Interviewer: The target is plasmid stabilization protein ParE from Inquilinus: MARRRWQVRLTVEAEQDLVSIIAWTRRTFSASQARRYNETIIRAAAILANGPSVLGSIARDGVRPGIRTLHIAKSGRAGRHLLIYRQAGDNLITVLRILHDAMDLAQHLPADDDAE

The starting nanobody, numbered sequentially, is: QVQLVESGGGLVQAGDSLRLSCAASGRTFSSYAMGWFRQALGKEREFVAVINGSGGSTYYTDSVKGRFTISRDNAKNTVYLQMNSLKPEDTAVYYCARAQFQGIFLGRGGLLYDYWGQGTQVTVSS

Predicted starting complex, target first:
């Protein structure tokens, strides 16, 4: 069977987003709900190991060329966040941000040359 | 299901080398990225190094680049951290961790890892 699996990396900014989301969830609901939401977000990121154009992914070239989003609800669990990502070289996907689905993408994207 | 056991810690002098090992139980070890973290007394746990499942890609925190090398032996289900030119600021409990899902690579945040070892103490005296 084809063994082409994409590597998925979070930038420093995306990891900071995750920390903030999980800290807010723990304060607002519970430690157990925060752990479950962390798993939900990471499940969604793991979907990207199948490639940048997975089912449910949306191209956002009008906002920034090469940017795609995947709503974390595509993991099969409830969630209110988008993974904002791009292909970053051969067989690598970089998640640039994890933003609430109500946020304006253009105002919250990092500069093109700073993805880590 | 998965157990991670670190070994190889100890008391050494500044400038010495030390090699940490992390033995993993369970199946599909080679499918998961593995990381090393450390926690100094009174500080938050911090990222040290990560290696992808095949061993072909690595990433290090800046303070250890050029001194530490992460590697893995998938036949032995073991990940290593070779620590050269040790400094007193490297003193910490070192933890091995496994990434939550297959295919996720080079994550620096502890929230990306779901199995953790109990840690091994490394003490570097001046």
């Amino acid at each position: 069977m084809a063994r082409r699996r994409w590597q998925v990396r979070l930038t420093v900014e995306a990891e900071q987003d995750l920390v903030s989301i999980i800290a807010w969830t723990r304060r607002t609901f519970s430690a157990s709900q925060a752990r479950r939401y962390n798993e939900t977000i990471i499940r969604a990121a793991a979907i990207l190991a199948n490639g940048p154009s997975v089912l449910g992914s949306i191209a956002r070239d009008g906002v920034r060329p090469g940017i795609r989003t995947l709503h974390i609800a595509k993991s099969g669990r409830a969630g209110r966040h988008l993974l904002i990502y791009r292909q970053a070289g051969d067989n690598l996907i970089t998640v640039l941000r994890i933003l609430h689905d109500a946020m304006d993408l253009a105002q919250h994207l990092p500069a093109d040359d700073d993805a880590e | 299901q998965v157990q991670l056991v670190e070994s190889g810690g100890g008391l050494v002098q500044a400038g010495d080398s030390l090699r940490l090992s992390c033995a993993a139980s369970g199946r599909t070890f080679s499918s998961y990225a593995m990381g090393w973290f450390r926690q100094a007394l009174g500080k938050e746990r911090e990222f040290v190094a990560v290696i992808n499942g095949s061993g072909g890609s690595t990433y290090y925190t800046d303070s250890v680049k050029g001194r530490f090398t992460i590697s893995r032996d998938n036949a032995k289900n073991t990940v290593y951290l070779q620590m050269n030119s040790l400094k007193p600021e490297d003193t910490a409990v070192y933890y091995c961790a496994r990434a939550q899902f297959q295919g996720i690579f080079l994550g620096r945040g502890g929230l990306l890892y779901d199995y953790w070892g109990q840690g091994t103490q490394v003490t570097v005296s001046s």

Designer: All structures and binding outcomes here are computed predictions, not measurements.

Interviewer: Does arginine in place of Phe101, in the nanobody's CDR3 loop, improve binding?

Designer: No, a large regression is predicted. Phe101 lies against the target's Glu39, Ile42, Arg43 and Ala46, while the variant cannot be placed reliably. A positive charge probably suits neither the nonpolar patch nor nearby Arg43.

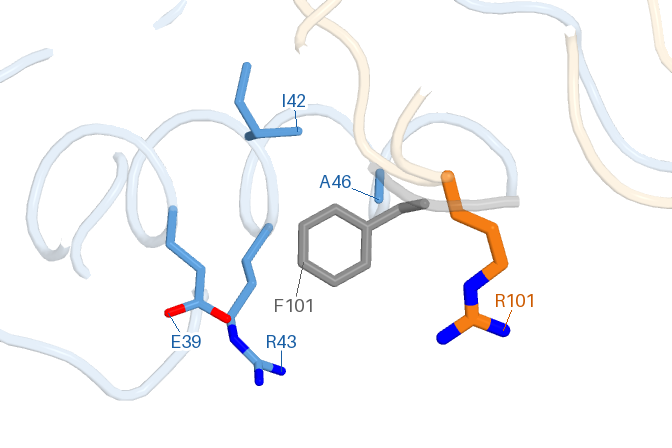
Arginine in place of Phe101, overlaid on the parent pose near Glu39, Ile42, Arg43 and Ala46, with the old side chain gray, the new orange and target residues blue. Each close-up shows one of several predicted models, with close polar atoms joined by dashes; a bond that most other predictions lack is treated as absent in the text.

Interviewer: Is a design with glutamate for Ile104, tyrosine for Gly107 and threonine for Arg108 worth synthesizing for tighter binding?

Designer: No, it is predicted to bind far worse. In the parent sequence, Ile104 touches the target's Ala46, Gly107 grazes its Glu15, and Arg108 makes a backbone hydrogen bond to Glu15 and a salt bridge to its Glu116. No dependable complex emerges, and any of these edits could be responsible.

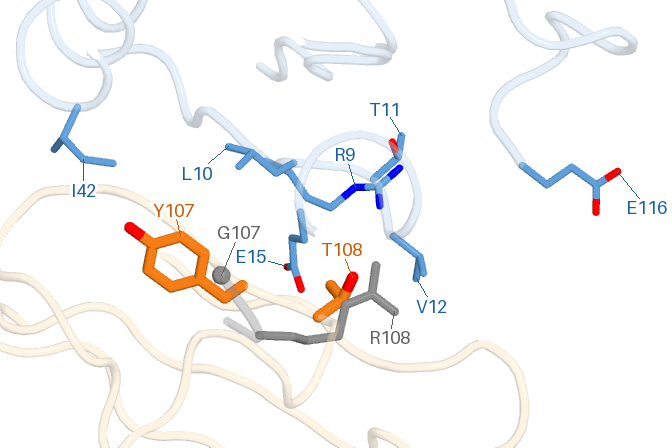
Threonine for Arg108 and tyrosine for Gly107, with target residues including Glu15 and Glu116.

Interviewer: How does proline for Gln102, alanine for Gly103 and arginine for Phe105 rank against the parent sequence?

Designer: Above it in predicted binding, so this becomes the parent sequence. Gly103 only brushed the target's strand, whereas Ala103 hydrogen-bonds backbone to backbone with target Val8 and touches Ala49. Arg105 keeps phenylalanine's contacts with target Gln7 and Val8, despite approaching the like-charged Arg9. Pro102, replacing a marginal glutamine, makes no steady contact. Better strand pairing may explain the gain, though no edit is isolated.

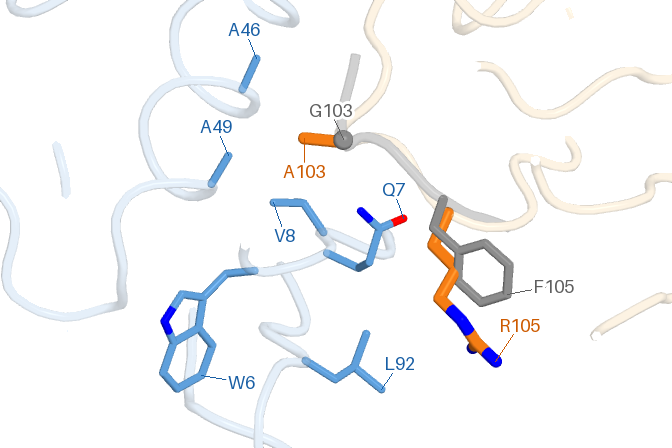
Arginine for Phe105 and alanine for Gly103, near target Gln7, Val8 and Ala49.

Interviewer: Is arginine for Gln100 with serine for Gly109 an improvement?

Designer: Yes, a predicted improvement, and both edits carry forward. Position 100 still rests on the target's Ile42, and 109 keeps its backbone hydrogen bond to target Glu15. The nanobody's Arg108 gains packing against Glu15, but the contacts otherwise explain little.

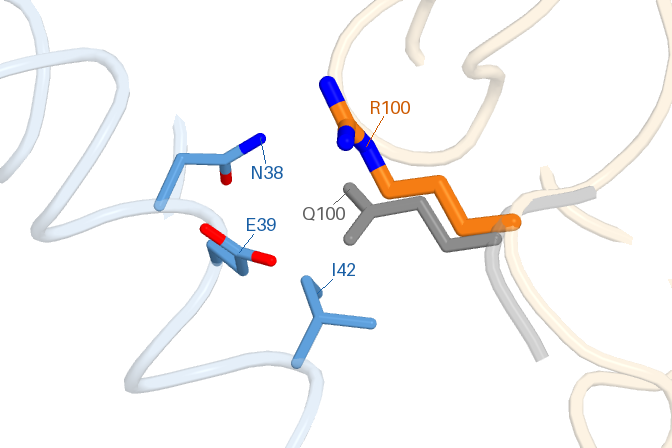
Arginine in place of Gln100, near target Asn38, Glu39 and Ile42.

Interviewer: Would methionine for Ala103 with aspartate for Leu111 be worth making?

Designer: No, expect much weaker binding; the model finds no convincing fit. Leu111 nestles among the target's Leu18, Val19, Ile22 and Asn38, a largely greasy site where carboxylate would be costly to bury. Methionine might also crowd Ala103's spot beside target Val8 and Ala49.

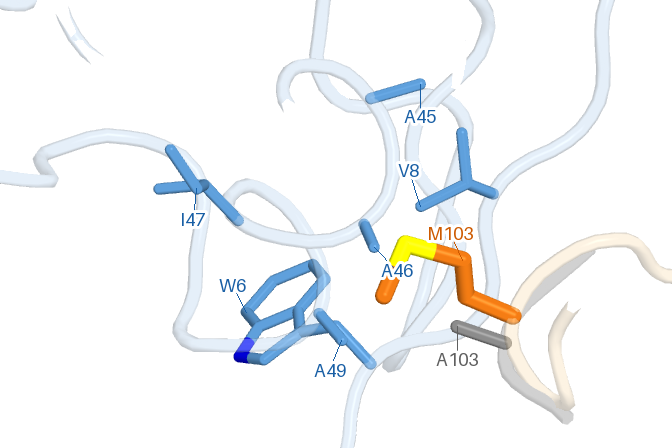
Methionine in place of Ala103, overlaid on the parent pose near target Val8 and Ala49.

Interviewer: Where does methionine in place of Arg100 rank?

Designer: Above the parent sequence in predicted binding, and it takes over that role. Arginine touched the target's Ile42; methionine packs against both Ile42 and Glu39, and the nanobody's Ile104 now reaches Ile42 too. A flexible, nonpolar chain seems to cover this helix face better.

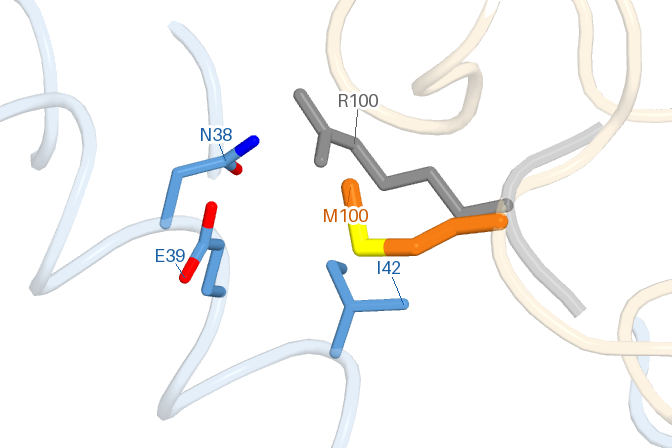
Methionine in place of Arg100, near target Asn38, Glu39 and Ile42.

Interviewer: Does arginine for Pro102 with leucine for Arg105 improve binding?

Designer: No, the prediction is a steep regression. Leu105 preserves the contacts with target Gln7 and Val8. Arg102, however, brings positive charge near the target's Arg5, where proline merely skimmed Gln7. Repulsion or lost loop rigidity could be the cause.

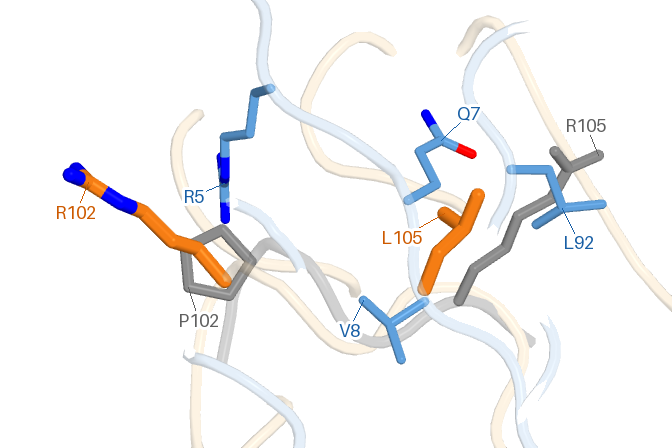
Leucine for Arg105 and arginine for Pro102, near target Arg5, Gln7 and Val8.

Interviewer: Is aspartate for Met100, asparagine for Arg108 and tyrosine for Leu111 worth synthesizing?

Designer: No, modelled binding is far worse, with no trustworthy arrangement. In the parent sequence, Arg108 hydrogen-bonds to the backbone of target Leu10, lies against Val12 and forms a salt bridge with Glu15, which neutral asparagine cannot do. Aspartate could also repel the target's Glu39, and tyrosine may overfill leucine's site.

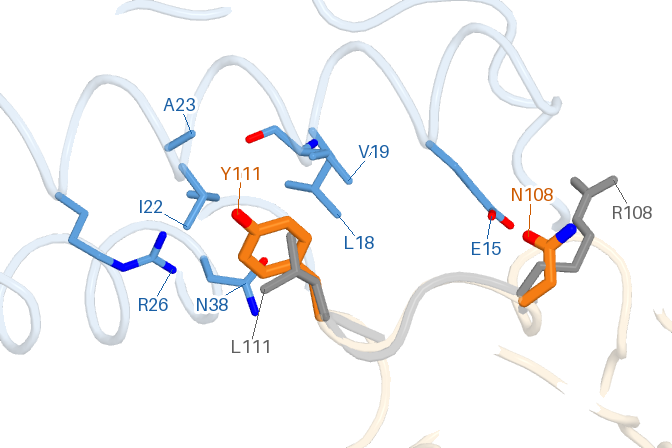
Tyrosine for Leu111 and asparagine for Arg108, overlaid on the parent pose near target Glu15, Leu18, Val19 and Ile22.

Interviewer: How would you rank histidine for Met100, leucine for Phe101 and valine for Leu111?

Designer: Far below the parent sequence in predicted binding. Each covers less of the target: His100 loses Glu39, Leu101 loses Arg43, and Val111 loses packing on Ile22 and Asn38, though its backbone hydrogen bond to Asn38 survives. These losses plausibly add up.

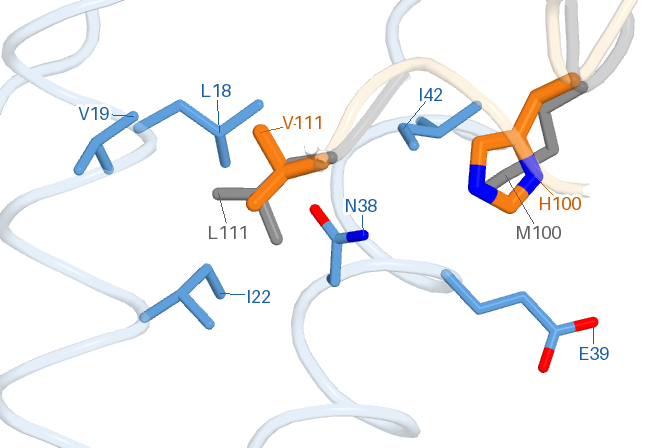
Valine for Leu111 and histidine for Met100, near target Ile22, Asn38, Glu39 and Ile42.

Interviewer: Is serine for Pro102, valine for Leu111 and aspartate for Leu112 an improvement?

Designer: No, a large computed regression, and the binding mode is unresolved. Leu112 normally contacts the target's Glu15, Leu18 and Ile42. The design puts charge there while shortening its neighbor and freeing the backbone at 102, so the causes are entangled.

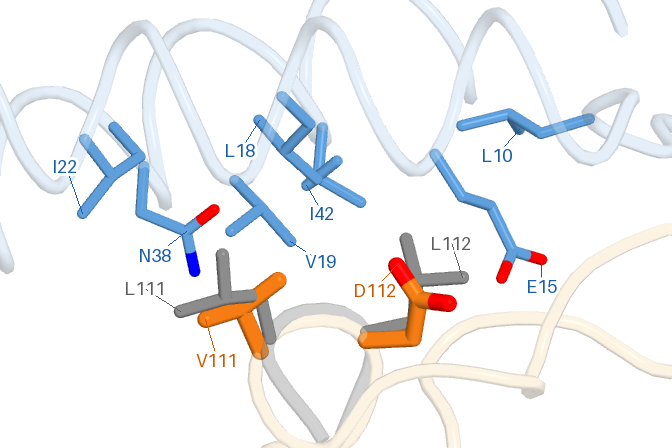
Valine for Leu111 and aspartate for Leu112, overlaid on the parent pose near target Glu15, Leu18, Ile22 and Ile42.

Interviewer: Is methionine in place of Ile104 worth making?

Designer: No, it is predicted to bind worse. Isoleucine spans the target's Val8 and Ile42, while methionine touches Leu10 instead. The nanobody's Phe101 shifts its contacts, and its Met100 and Ala103 lose target Glu39 and Ala49, respectively. The branched shape apparently fits better between strand and helix.

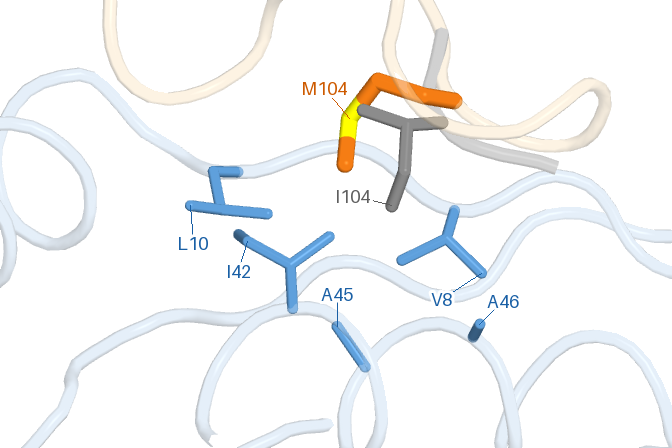
Methionine in place of Ile104, near target Val8, Leu10 and Ile42.

Interviewer: Where does aspartate in place of Leu112 rank by itself?

Designer: Far below the parent sequence; no credible complex is predicted. This edit alone is enough, probably because it removes nonpolar contact with target Leu18 and Ile42 and sets a negative charge beside Glu15.

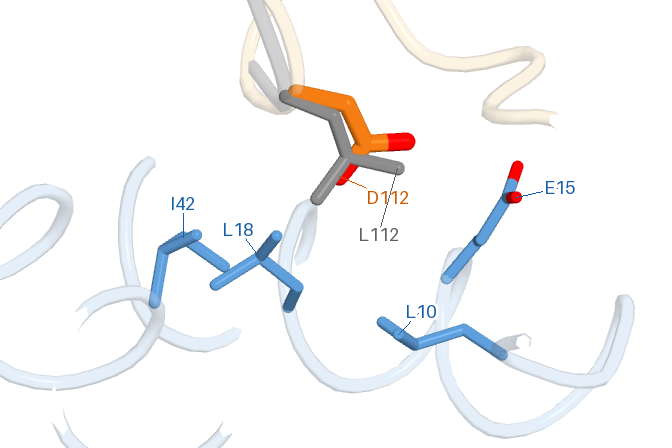
Aspartate in place of Leu112, overlaid on the parent pose near target Glu15, Leu18 and Ile42.

Interviewer: Does methionine for Phe101 with tyrosine for Arg108 improve binding?

Designer: No, predicted binding falls sharply. Met101 keeps the target's Ala46 but loses Ile42 and Arg43. Tyr108 still lies against target Val12 and Glu15, but lacks the salt bridge and the hydrogen bond to Leu10. Either loss could matter.

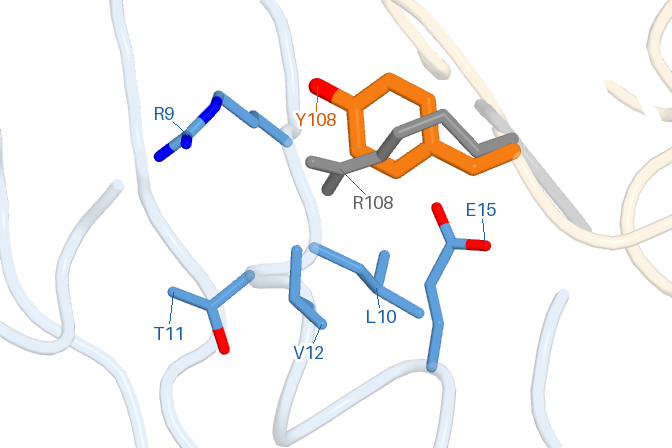
Tyrosine in place of Arg108, near target Leu10, Val12 and Glu15.

Interviewer: Is glycine in place of Phe101 worth synthesizing?

Designer: No, it is expected to bind far worse, and its placement is uncertain. Glycine has no side chain to cover the target's Ile42, Arg43 and Ala46. Taken with the arginine design, this suggests the broad aromatic ring is an anchor.

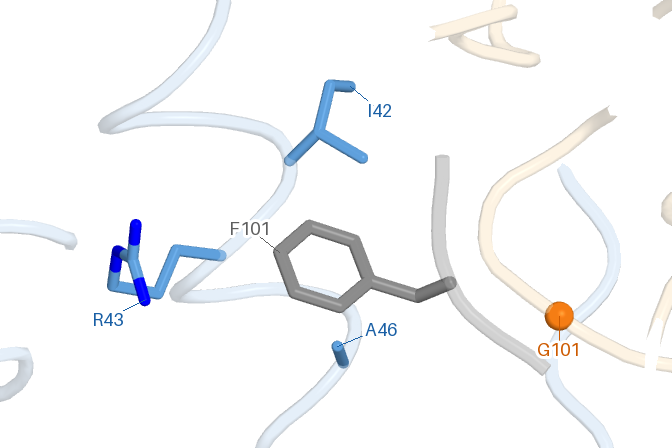
Glycine in place of Phe101, overlaid on the parent pose near target Ile42, Arg43 and Ala46.

Interviewer: How does histidine for Arg108 with aspartate for Ser109 rank?

Designer: Well below the parent sequence in the prediction, without a settled pose. Both original residues hydrogen-bond through their backbones to the target's Glu15. Weakening the positive charge and adding a negative one beside that glutamate is probably unfavorable.

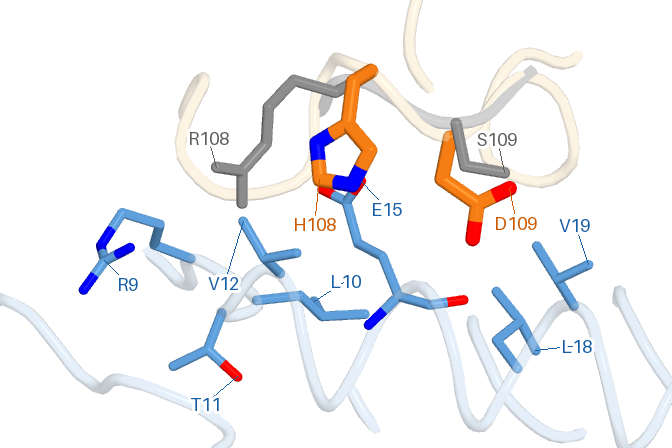
Histidine for Arg108 and aspartate for Ser109, overlaid on the parent pose near target Val12 and Glu15.

Interviewer: Is alanine in place of Pro102 an improvement?

Designer: No, a large predicted regression, with no reliable docking. Proline hardly meets the target's Gln7, so contacts don't explain this. Its ring may hold the current loop in shape, although the starting loop managed with glutamine.

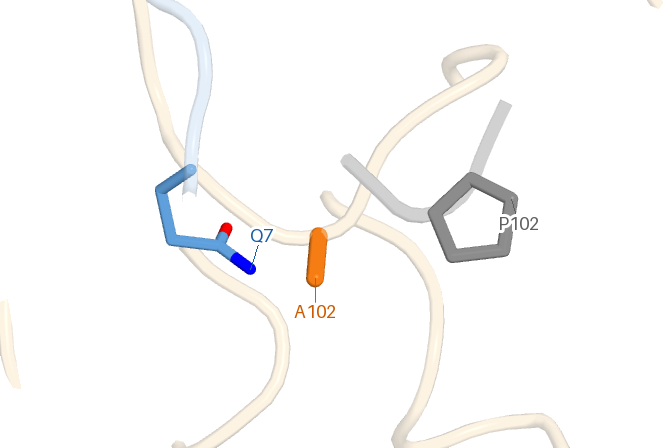
Alanine in place of Pro102, overlaid on the parent pose near target Gln7.

Interviewer: Would glutamate for Pro102 with asparagine for Arg108 be worth making?

Designer: No, computed binding is much poorer, and no clear complex forms. The design gives up both proline's backbone constraint and arginine's charge pairing with target Glu15, and their effects cannot be separated.

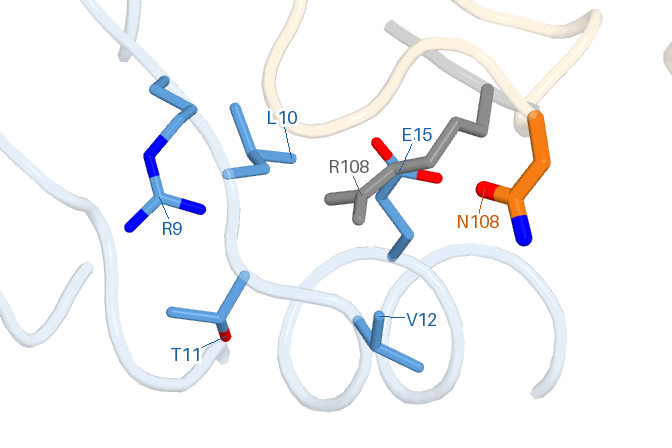
Asparagine in place of Arg108, overlaid on the parent pose near target Leu10, Val12 and Glu15.

Interviewer: Where does leucine for Arg105 with asparagine for Arg108 rank?

Designer: Far below the parent sequence in predicted binding. Leu105 touches the target's Val8 but loses the backbone hydrogen bond to it and the contact with Gln7. Asn108 still meets target Glu15, without the salt bridge or the contacts with Leu10 and Val12. Both attachments appear to loosen.

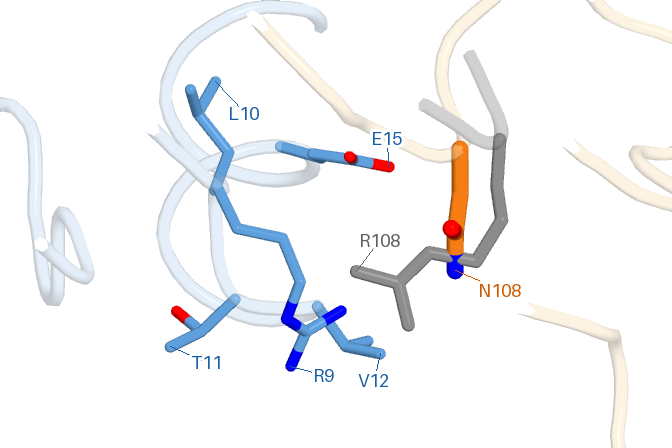
Asparagine in place of Arg108, near target Leu10, Val12 and Glu15.

Interviewer: Which design is best overall?

Designer: The one carrying Met100, Pro102, Ala103, Arg105 and Ser109. It has a confidently modelled interface and is predicted to bind far better than the start: QVQLVESGGGLVQAGDSLRLSCAASGRTFSSYAMGWFRQALGKEREFVAVINGSGGSTYYTDSVKGRFTISRDNAKNTVYLQMNSLKPEDTAVYYCARAMFPAIRLGRSGLLYDYWGQGTQVTVSS

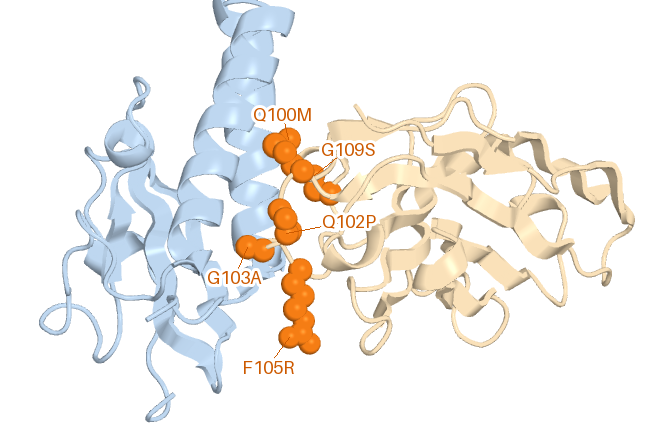
The final complex, with the target pale blue, the nanobody pale orange and side chains that differ from the start as orange spheres.

Interviewer: What does this target want from a binder?

Designer: The predictions favor a CDR3 that lays nonpolar side chains on the target's helices: methionine at 100, phenylalanine at 101 and branched isoleucine at 104 around target Ile42, with leucines at 111 and 112 around target Leu18. They also favor Ala103 and Arg105 pairing their backbones with target Val8, proline at 102, and Arg108 and Ser109 engaging target Glu15. Support for 103, 105, 108, 109 and 111 comes only from combined edits. The predictions weigh against charge at 101 or in the leucine sites, smaller side chains at those positions, acidic residues near Glu15, and replacing the proline just because it makes little contact.